Researcher: What surface does the binder cover on this target, a permease from Micromonosporaceae, or possibly one domain of it?

Target sequence: MAYSLLVNEPFVLGDAKAVRWVVHPPQDPYGDGYVYAIATELHEDGMTAATIAKVDGIYVDLATTLSGFMESLAADWQGWDGIRTWQSLGRELTIDARHDGRGQVSLGVTLRAPGLDRDDTAWSATTTFVVEAGEEMTRLAADLTHFLRP

Starting binder sequence: MSEAEEVKKAYKSAAASDISEDEVEAIIERSERLAKKGNKELAIDLLQKALNRIEKKGSKNVSDKVIKELKDKLEELQ

Predicted starting complex, target first:
């Protein structure tokens, strides 16, 4: 119910038929493996948002990839202070992660309209998902890493 | 239209879109980090690929300031 491991289906965090974050299989828009495009959606009661995020390919710097960020959160299961943030190259997708010190990670997922000018922001939508630190966070990071490999 | 067809359409539209200024700025930052780690050849290739995309797709969504920043960094590394 939390997410999908099937190659032909999208990755889903949350409820597959209700509030969820959806990631579709990545595409290589430039053909060079340095930048991938990821179609992504947020579904909430009364709201559906969708955008295309440009993200680092795994051959550039693993630490800047979405899956590398998620793996780093899983590794720190004991907790951290404040908010850790990852953002796509074009700022279309942002993950803000907070650890509550009680074994839960809050993942704030924000989608934004593609910005063609830094000062021009049309819309954004945010939904928060709670994931247990330790096994659940580790499984989430591993599943996302597997899903995002070409 | 099915969900799969909507996703395909979205990707085709995104592939046709111009490179954004935010994307170029992020690529410059990536190249600086790579060069500091000693991977100068990859840093140069990232910058050259970005410049090629701007020239091929047009530069109407990327300011002259950012294009100059990209070219200056490329010259510095070469």
């Amino acid at each position: 119910m939390a997410y999908s491991l099937l190659v032909n289906e999208p990755f889903v965090l949350g409820d597959a038929k209700a509030v969820r974050w959806v990631v579709h299989p990545p595409q290589d828009p430039y053909g060079d493996g340095y930048v991938y495009a990821i179609a992504t959606e947020l579904h909430e009661d009364g709201m559906t948002a969708a955008t295309i995020a440009k993200v680092d390919g795994i051959y550039v710097d693993l630490a800047t990839t979405l899956s590398g960020f998620m793996e780093s959160l899983a590794a720190d299961w004991q907790g951290w202070d404040g908010i850790r943030t990852w953002q796509s190259l074009g700022r279309e997708l942002t993950i803000d992660a907070r650890h509550d010190g009680r074994g839960q990670v809050s993942l704030g997922v924000t989608l934004r309209a593609p910005g063609l000018d830094r000062d021009d922001t049309a819309w954004s939508a945010t939904t928060t998902f709670v994931v247990e630190a330790g096994e659940e966070m580790t499984r989430l990071a591993a599943d996302l890493t597997h899903f995002l490999r070409p | 239209m099915s969900e799969a067809e909507e996703v395909k359409k979205a990707y085709k539209s995104a592939a046709a879109s111009d490179i954004s200024e935010d994307e170029v700025e992020a690529i410059i930052e990536r190249s600086e980090r790579l060069a500091k780690k000693g991977n100068k050849e990859l840093a140069i290739d990232l910058l050259q690929k970005a410049l090629n995309r701007i020239e091929k797709k047009g530069s109407k969504n990327v300011s002259d300031k950012v294009i100059k920043e990209l070219k200056d960094k490329l010259e510095e590394l070469q």

Modeller: The 78-residue minibinder covers several strands and their loops. Target residues Tyr30, Tyr34, Ile52 and Leu89 offer nonpolar surface, with Asp32, Lys54, Asp56, Asp61 and Arg118 supplying charge. All structures and binding outcomes here are computed predictions, not assay measurements. Each step mutates the parent, the best design so far.

Researcher: What do Y11R, R30E and L42I do?

Modeller: Predicted binding is far weaker, with no reliable pose. In the parent, Tyr11 lies against target Ala37 and Ile52 and hydrogen-bonds to target backbone, Arg30 pairs with target Asp56, and Leu42 touches target Tyr34. Reversing the charge beside Asp56 is one plausible cost.

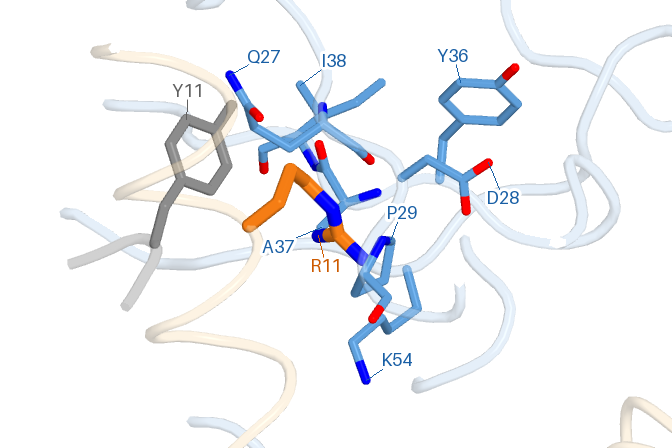
Y11R overlaid on the parent's pose near target Gln27 and Ala37, with the old side chain gray, the new orange and target residues blue. Each close-up shows one of several predicted models, with close polar atoms joined by dashes; some don't hold up in repeat predictions, and the text doesn't count them.

Researcher: And I19F, L34I and R53Y?

Modeller: The variant underperforms badly in silico, and its placement is uncertain. Binder Ile19 and Leu34 only graze the target, whereas Arg53 in helix 3 rests on target Tyr30 and pairs with Asp32. Tyrosine cannot supply that salt bridge.

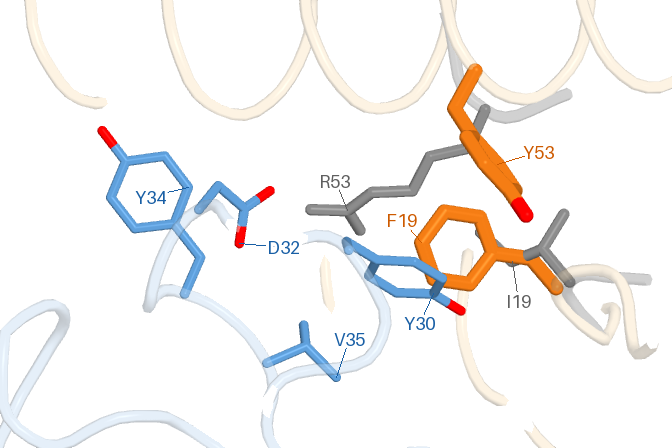
R53Y and I19F overlaid on the parent's pose near target Tyr30 and Asp32.

Researcher: What about Y11S with E23I?

Modeller: The predicted effect is strongly negative, leaving no dependable pose. Serine gives up the ring in helix 1. In helix 2, isoleucine cannot reproduce Glu23's hydrogen bond to target Tyr30 or its salt bridge to Lys54.

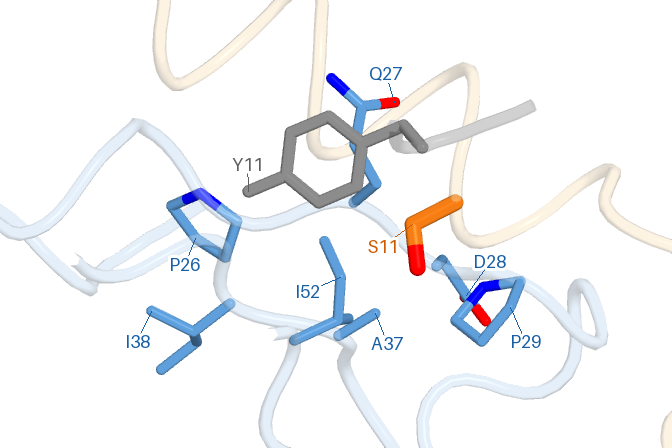
Y11S overlaid on the parent's pose near target Gln27 and Ile52.

Researcher: How do E23T and A26Q fare?

Modeller: Predicted binding is much weaker, and docking is unresolved. Threonine is shorter than glutamate and offers target Lys54 no charge. Binder Ala26 sits against target Leu89, where glutamine may be too large or polar.

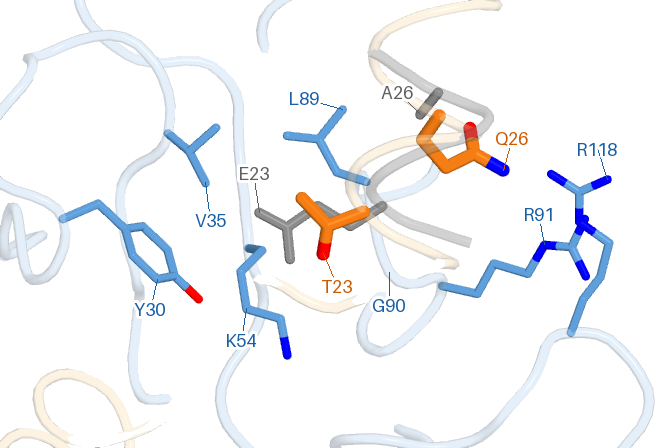
E23T and A26Q near target Tyr30, Lys54 and Leu89.

Researcher: What follows from V7L, D22N and L46E?

Modeller: The variant underperforms in silico. Leu7 keeps the contact with target His24, but Asn22 loses the salt bridge to target Arg118. Glu46 trades packing on target Tyr34 and Val60 for a like charge near Asp56, probably an unfavorable exchange. Binder Tyr11 also loses some contacts.

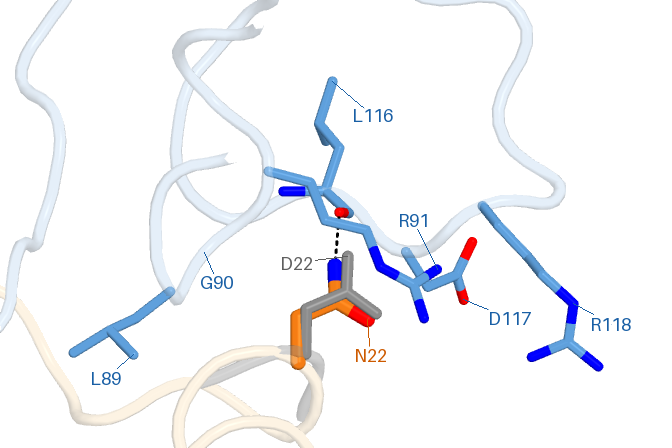
D22N near target Gly90, Arg91 and Arg118.

Researcher: And R33E with D45Y?

Modeller: The predicted effect is sharply negative, with no trustworthy pose. Binder Arg33 brushes target Asp61, which could repel a glutamate. Asp45 in helix 3 hydrogen-bonds to target Tyr34, and a bulky ring may not fit that arrangement.

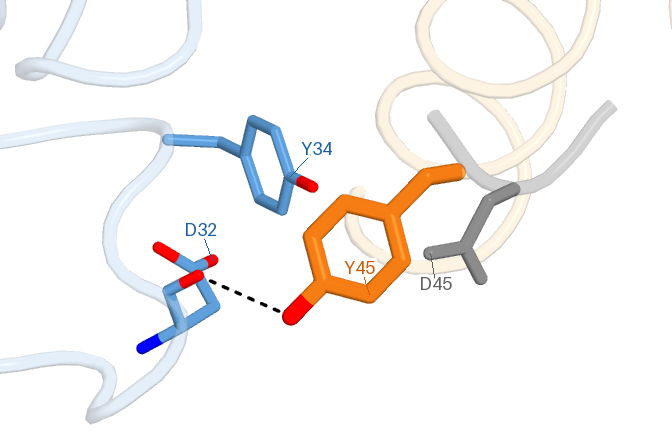
D45Y near target Asp32 and Tyr34.

Researcher: What do V7N and D22Y do?

Modeller: Predicted binding is stronger, and this becomes the parent. Asn7 loses steady contact with target His24, and binder Tyr11 sheds some contacts. Tyr22 gives up the salt bridge but lies against target Gly90, Arg91, Gly115 and Arg118, which binder Glu21 now also touches. A flat ring plausibly suits exposed glycine backbone and arginine side chains, though neither mutation is isolated.

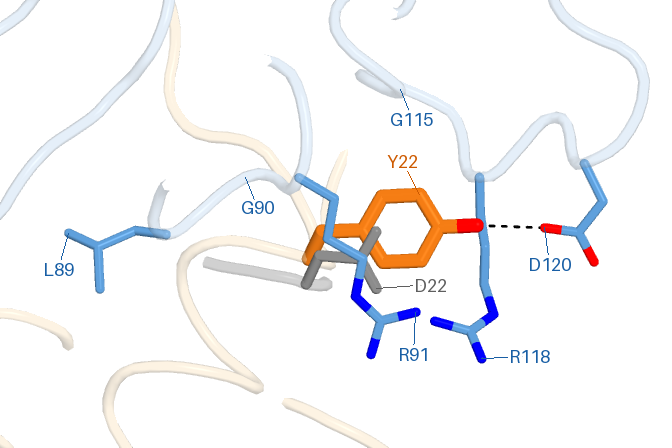
D22Y near target Gly90, Arg91, Gly115 and Arg118.

Researcher: What about S20W, L42M and N61V?

Modeller: The variant falls far below the parent in silico and has no settled pose. Binder loop residues Ser20 and Asn61 both touch target Leu116, and tryptophan may crowd that spot. Methionine also alters the packing on target Tyr34.

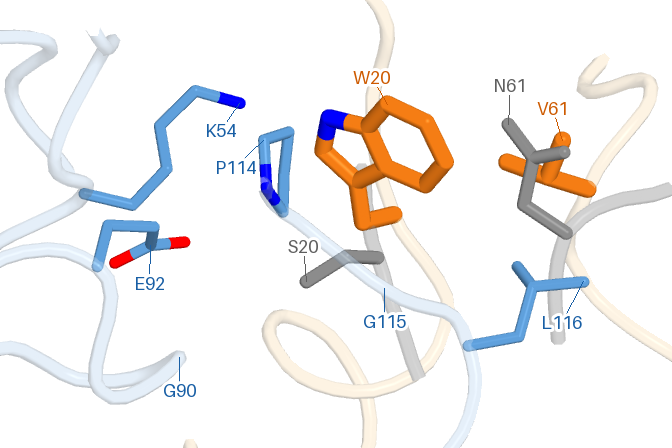
S20W and N61V near target Gly115 and Leu116.

Researcher: And R30Q with K37L?

Modeller: Predicted binding is far weaker, with the pose in doubt. Helix 2 loses two positive charges: Arg30, paired with target Asp56, and Lys37, lightly touching target Asp61. That acidic patch probably prefers basic partners.

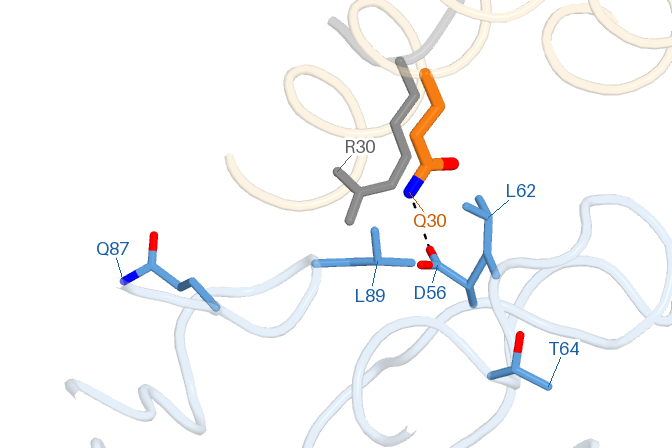
R30Q near target Asp56 and Thr64.

Researcher: How do Y22F, E23A and R53K fare?

Modeller: The predicted effect is large and negative, and no credible pose emerges. Phe22 keeps the ring without its hydroxyl, and Lys53 keeps a charge for target Asp32. Ala23 cannot bond to target Tyr30 or Lys54, which may be the more serious loss.

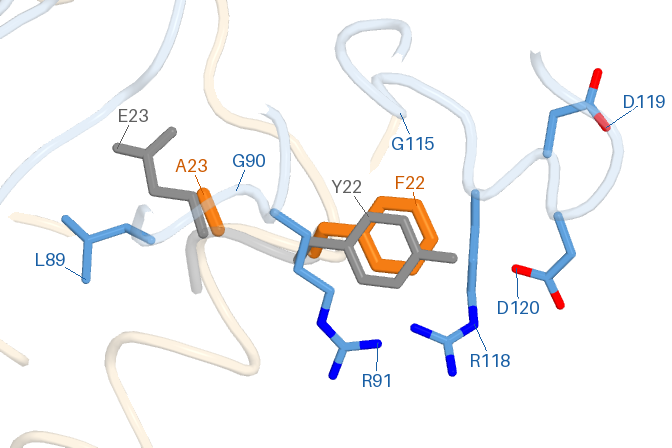
Y22F and E23A overlaid on the parent's pose, with target Leu89, Arg91 and Arg118.

Researcher: What follows from A10E, A14G and N61L?

Modeller: The variant underperforms greatly in silico. Binder position 10 stays off the target, Gly14 just grazes target Ile52, and Leu61 still touches target Leu116. Binder Glu21 stops packing on target Arg118. These shifts explain little, though glycine might destabilize helix 1.

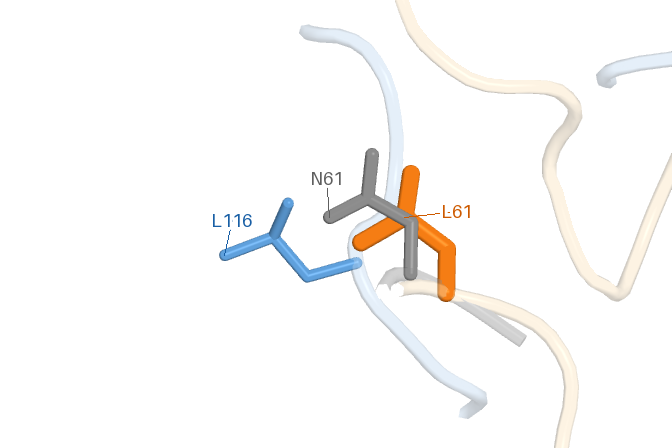
N61L beside target Leu116.

Researcher: And K37E with K49Q?

Modeller: Predicted binding is much weaker. Glu37 puts a negative charge near target Asp61. Gln49 still rests on target Asp32 and Tyr34 but lacks lysine's charge, and binder Glu23 loses packing on target Tyr30. Poorer charge matching is a likely cause.

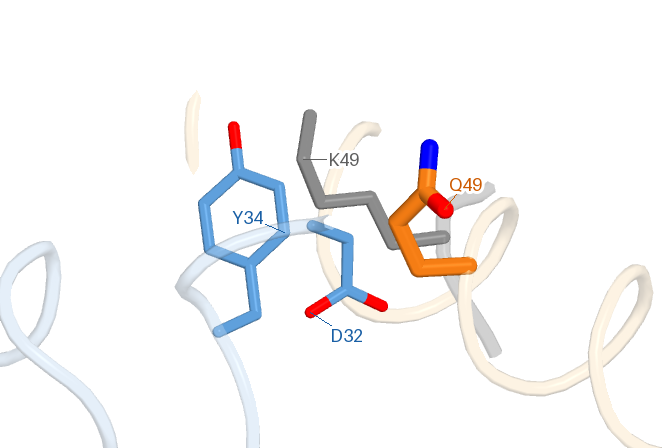
K49Q beside target Asp32 and Tyr34.

Researcher: What do A14T and E25W do?

Modeller: The predicted effect is heavily negative. Neither new side chain holds a steady contact. Binder Glu25's salt bridge to target Arg118 disappears, as do Glu21's, and Glu23's hydrogen bond to target Tyr30. This suggests that Arg118 still needs acidic partners.

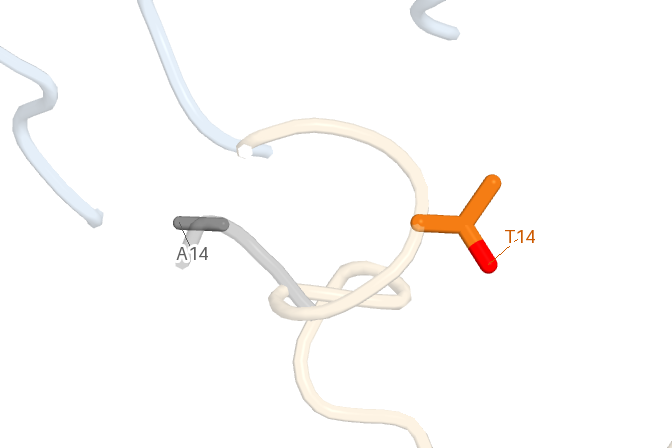
A14T, with the parent overlaid on the new pose and no target residue near enough to draw.

Researcher: What about D18G and A26L?

Modeller: The variant underperforms severely in silico, without a reliable placement. Binder Asp18 touches target Leu116 and bonds through its backbone to Lys54, and glycine may loosen that loop. Leucine, like glutamine earlier, may be too big beside target Leu89.

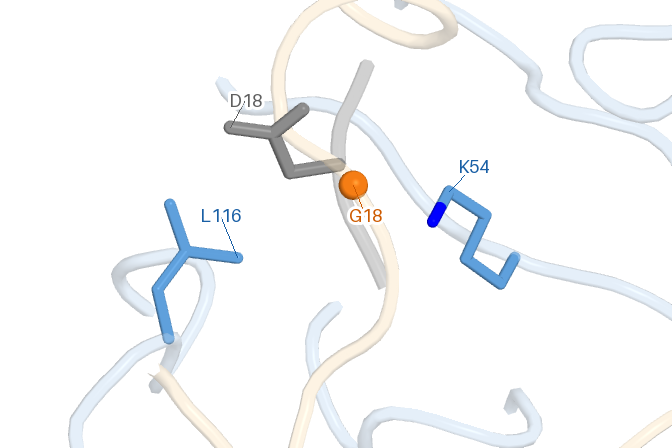
D18G overlaid on the parent's pose near target Lys54 and Leu116.

Researcher: And A15S with I27Y?

Modeller: Predicted binding is far weaker. Binder position 15 remains without steady contact, Tyr27 presses on target Val35 where isoleucine only brushed it, and binder Arg33 gains a salt bridge to target Asp61. These added contacts do not explain the decline.

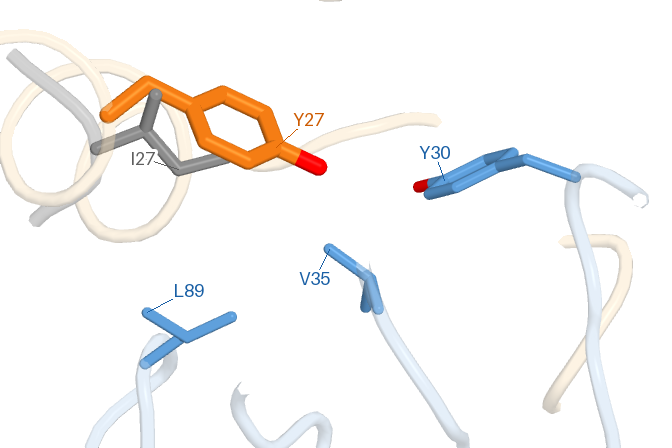
I27Y near target Tyr30, Val35 and Leu89.

Researcher: How do Y22F, A26E and D45P fare?

Modeller: The predicted effect is strongly negative, with docking uncertain. Phe22 drops the hydroxyl, and Glu26 brings bulk and charge toward target Leu89. Pro45 cannot make aspartate's hydrogen bond to target Tyr34 and may distort helix 3.

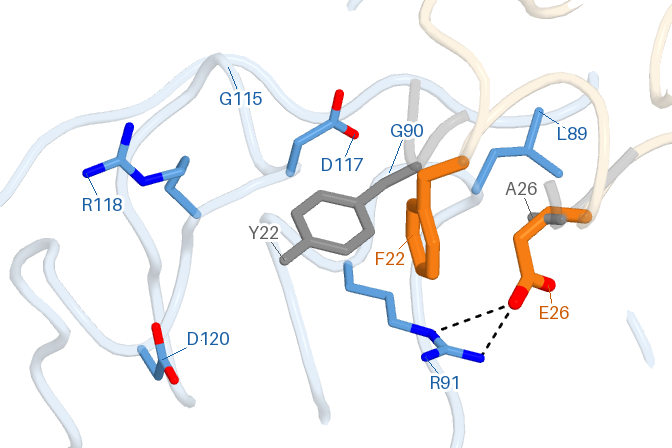
Y22F and A26E near target Leu89, Arg91 and Arg118.

Researcher: What follows from K8Y, S20N and L46V?

Modeller: The variant outperforms the parent in silico and replaces it. Tyr8 grazes target Val7, where lysine had no steady contact. Position 20 moves from target Leu116 to Gly115, and its new amide hydrogen-bonds to target Glu92. Val46 keeps target Tyr34 and exchanges Val60 for Tyr59. Binder Leu42 also gains Tyr59, and Ile27 gains target Leu89, although Arg30 loses packing on target Asp56 and Glu3 nears target Glu9. The new bond and closer nonpolar fit may both help.

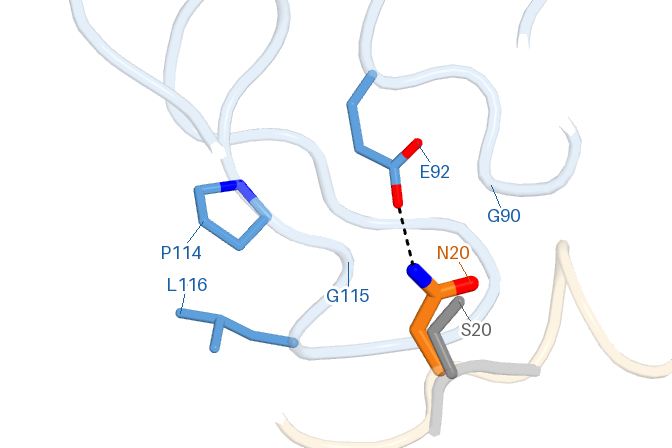
S20N near target Glu92, Gly115 and Leu116.

Researcher: Which design is best overall?

Modeller: That one, carrying V7N, K8Y, S20N, D22Y and L46V. Its predicted binding is stronger than the starting design's, and its interface is modelled with confidence. Here binder Asn7 hydrogen-bonds to target His24 and the backbone of Asn8, while Tyr11 rests on target Val7 and Gln27.

Final binder sequence: MSEAEENYKAYKSAAASDINEYEVEAIIERSERLAKKGNKELAIDVLQKALNRIEKKGSKNVSDKVIKELKDKLEELQ

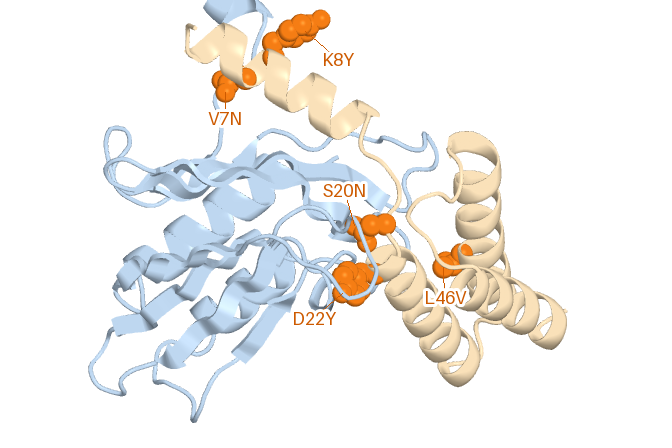
The final complex, with the target pale blue, the binder pale orange and side chains that differ from the start as orange spheres.

Researcher: So what does this target want from a binder?

Modeller: Every step combines mutations, so individual preferences are inferences. The predictions favor matched charges: binder Glu23 for target Lys54 and Tyr30, Glu21 and Glu25 for target Arg118, Arg30 and Lys37 for target Asp56 and Asp61, and Lys49 and Arg53 near target Asp32.

They also favor tyrosines at binder positions 11 and 22, a small polar residue at 20 reaching target Glu92, and alanine at 26 against target Leu89. Around target Tyr34, they favor aspartate at binder position 45 and aliphatic side chains at 42 and 46. They disfavor acids facing the target's aspartates, bulk at binder positions 20, 26 and 27, removal of Glu23, and glycine or proline within the helices.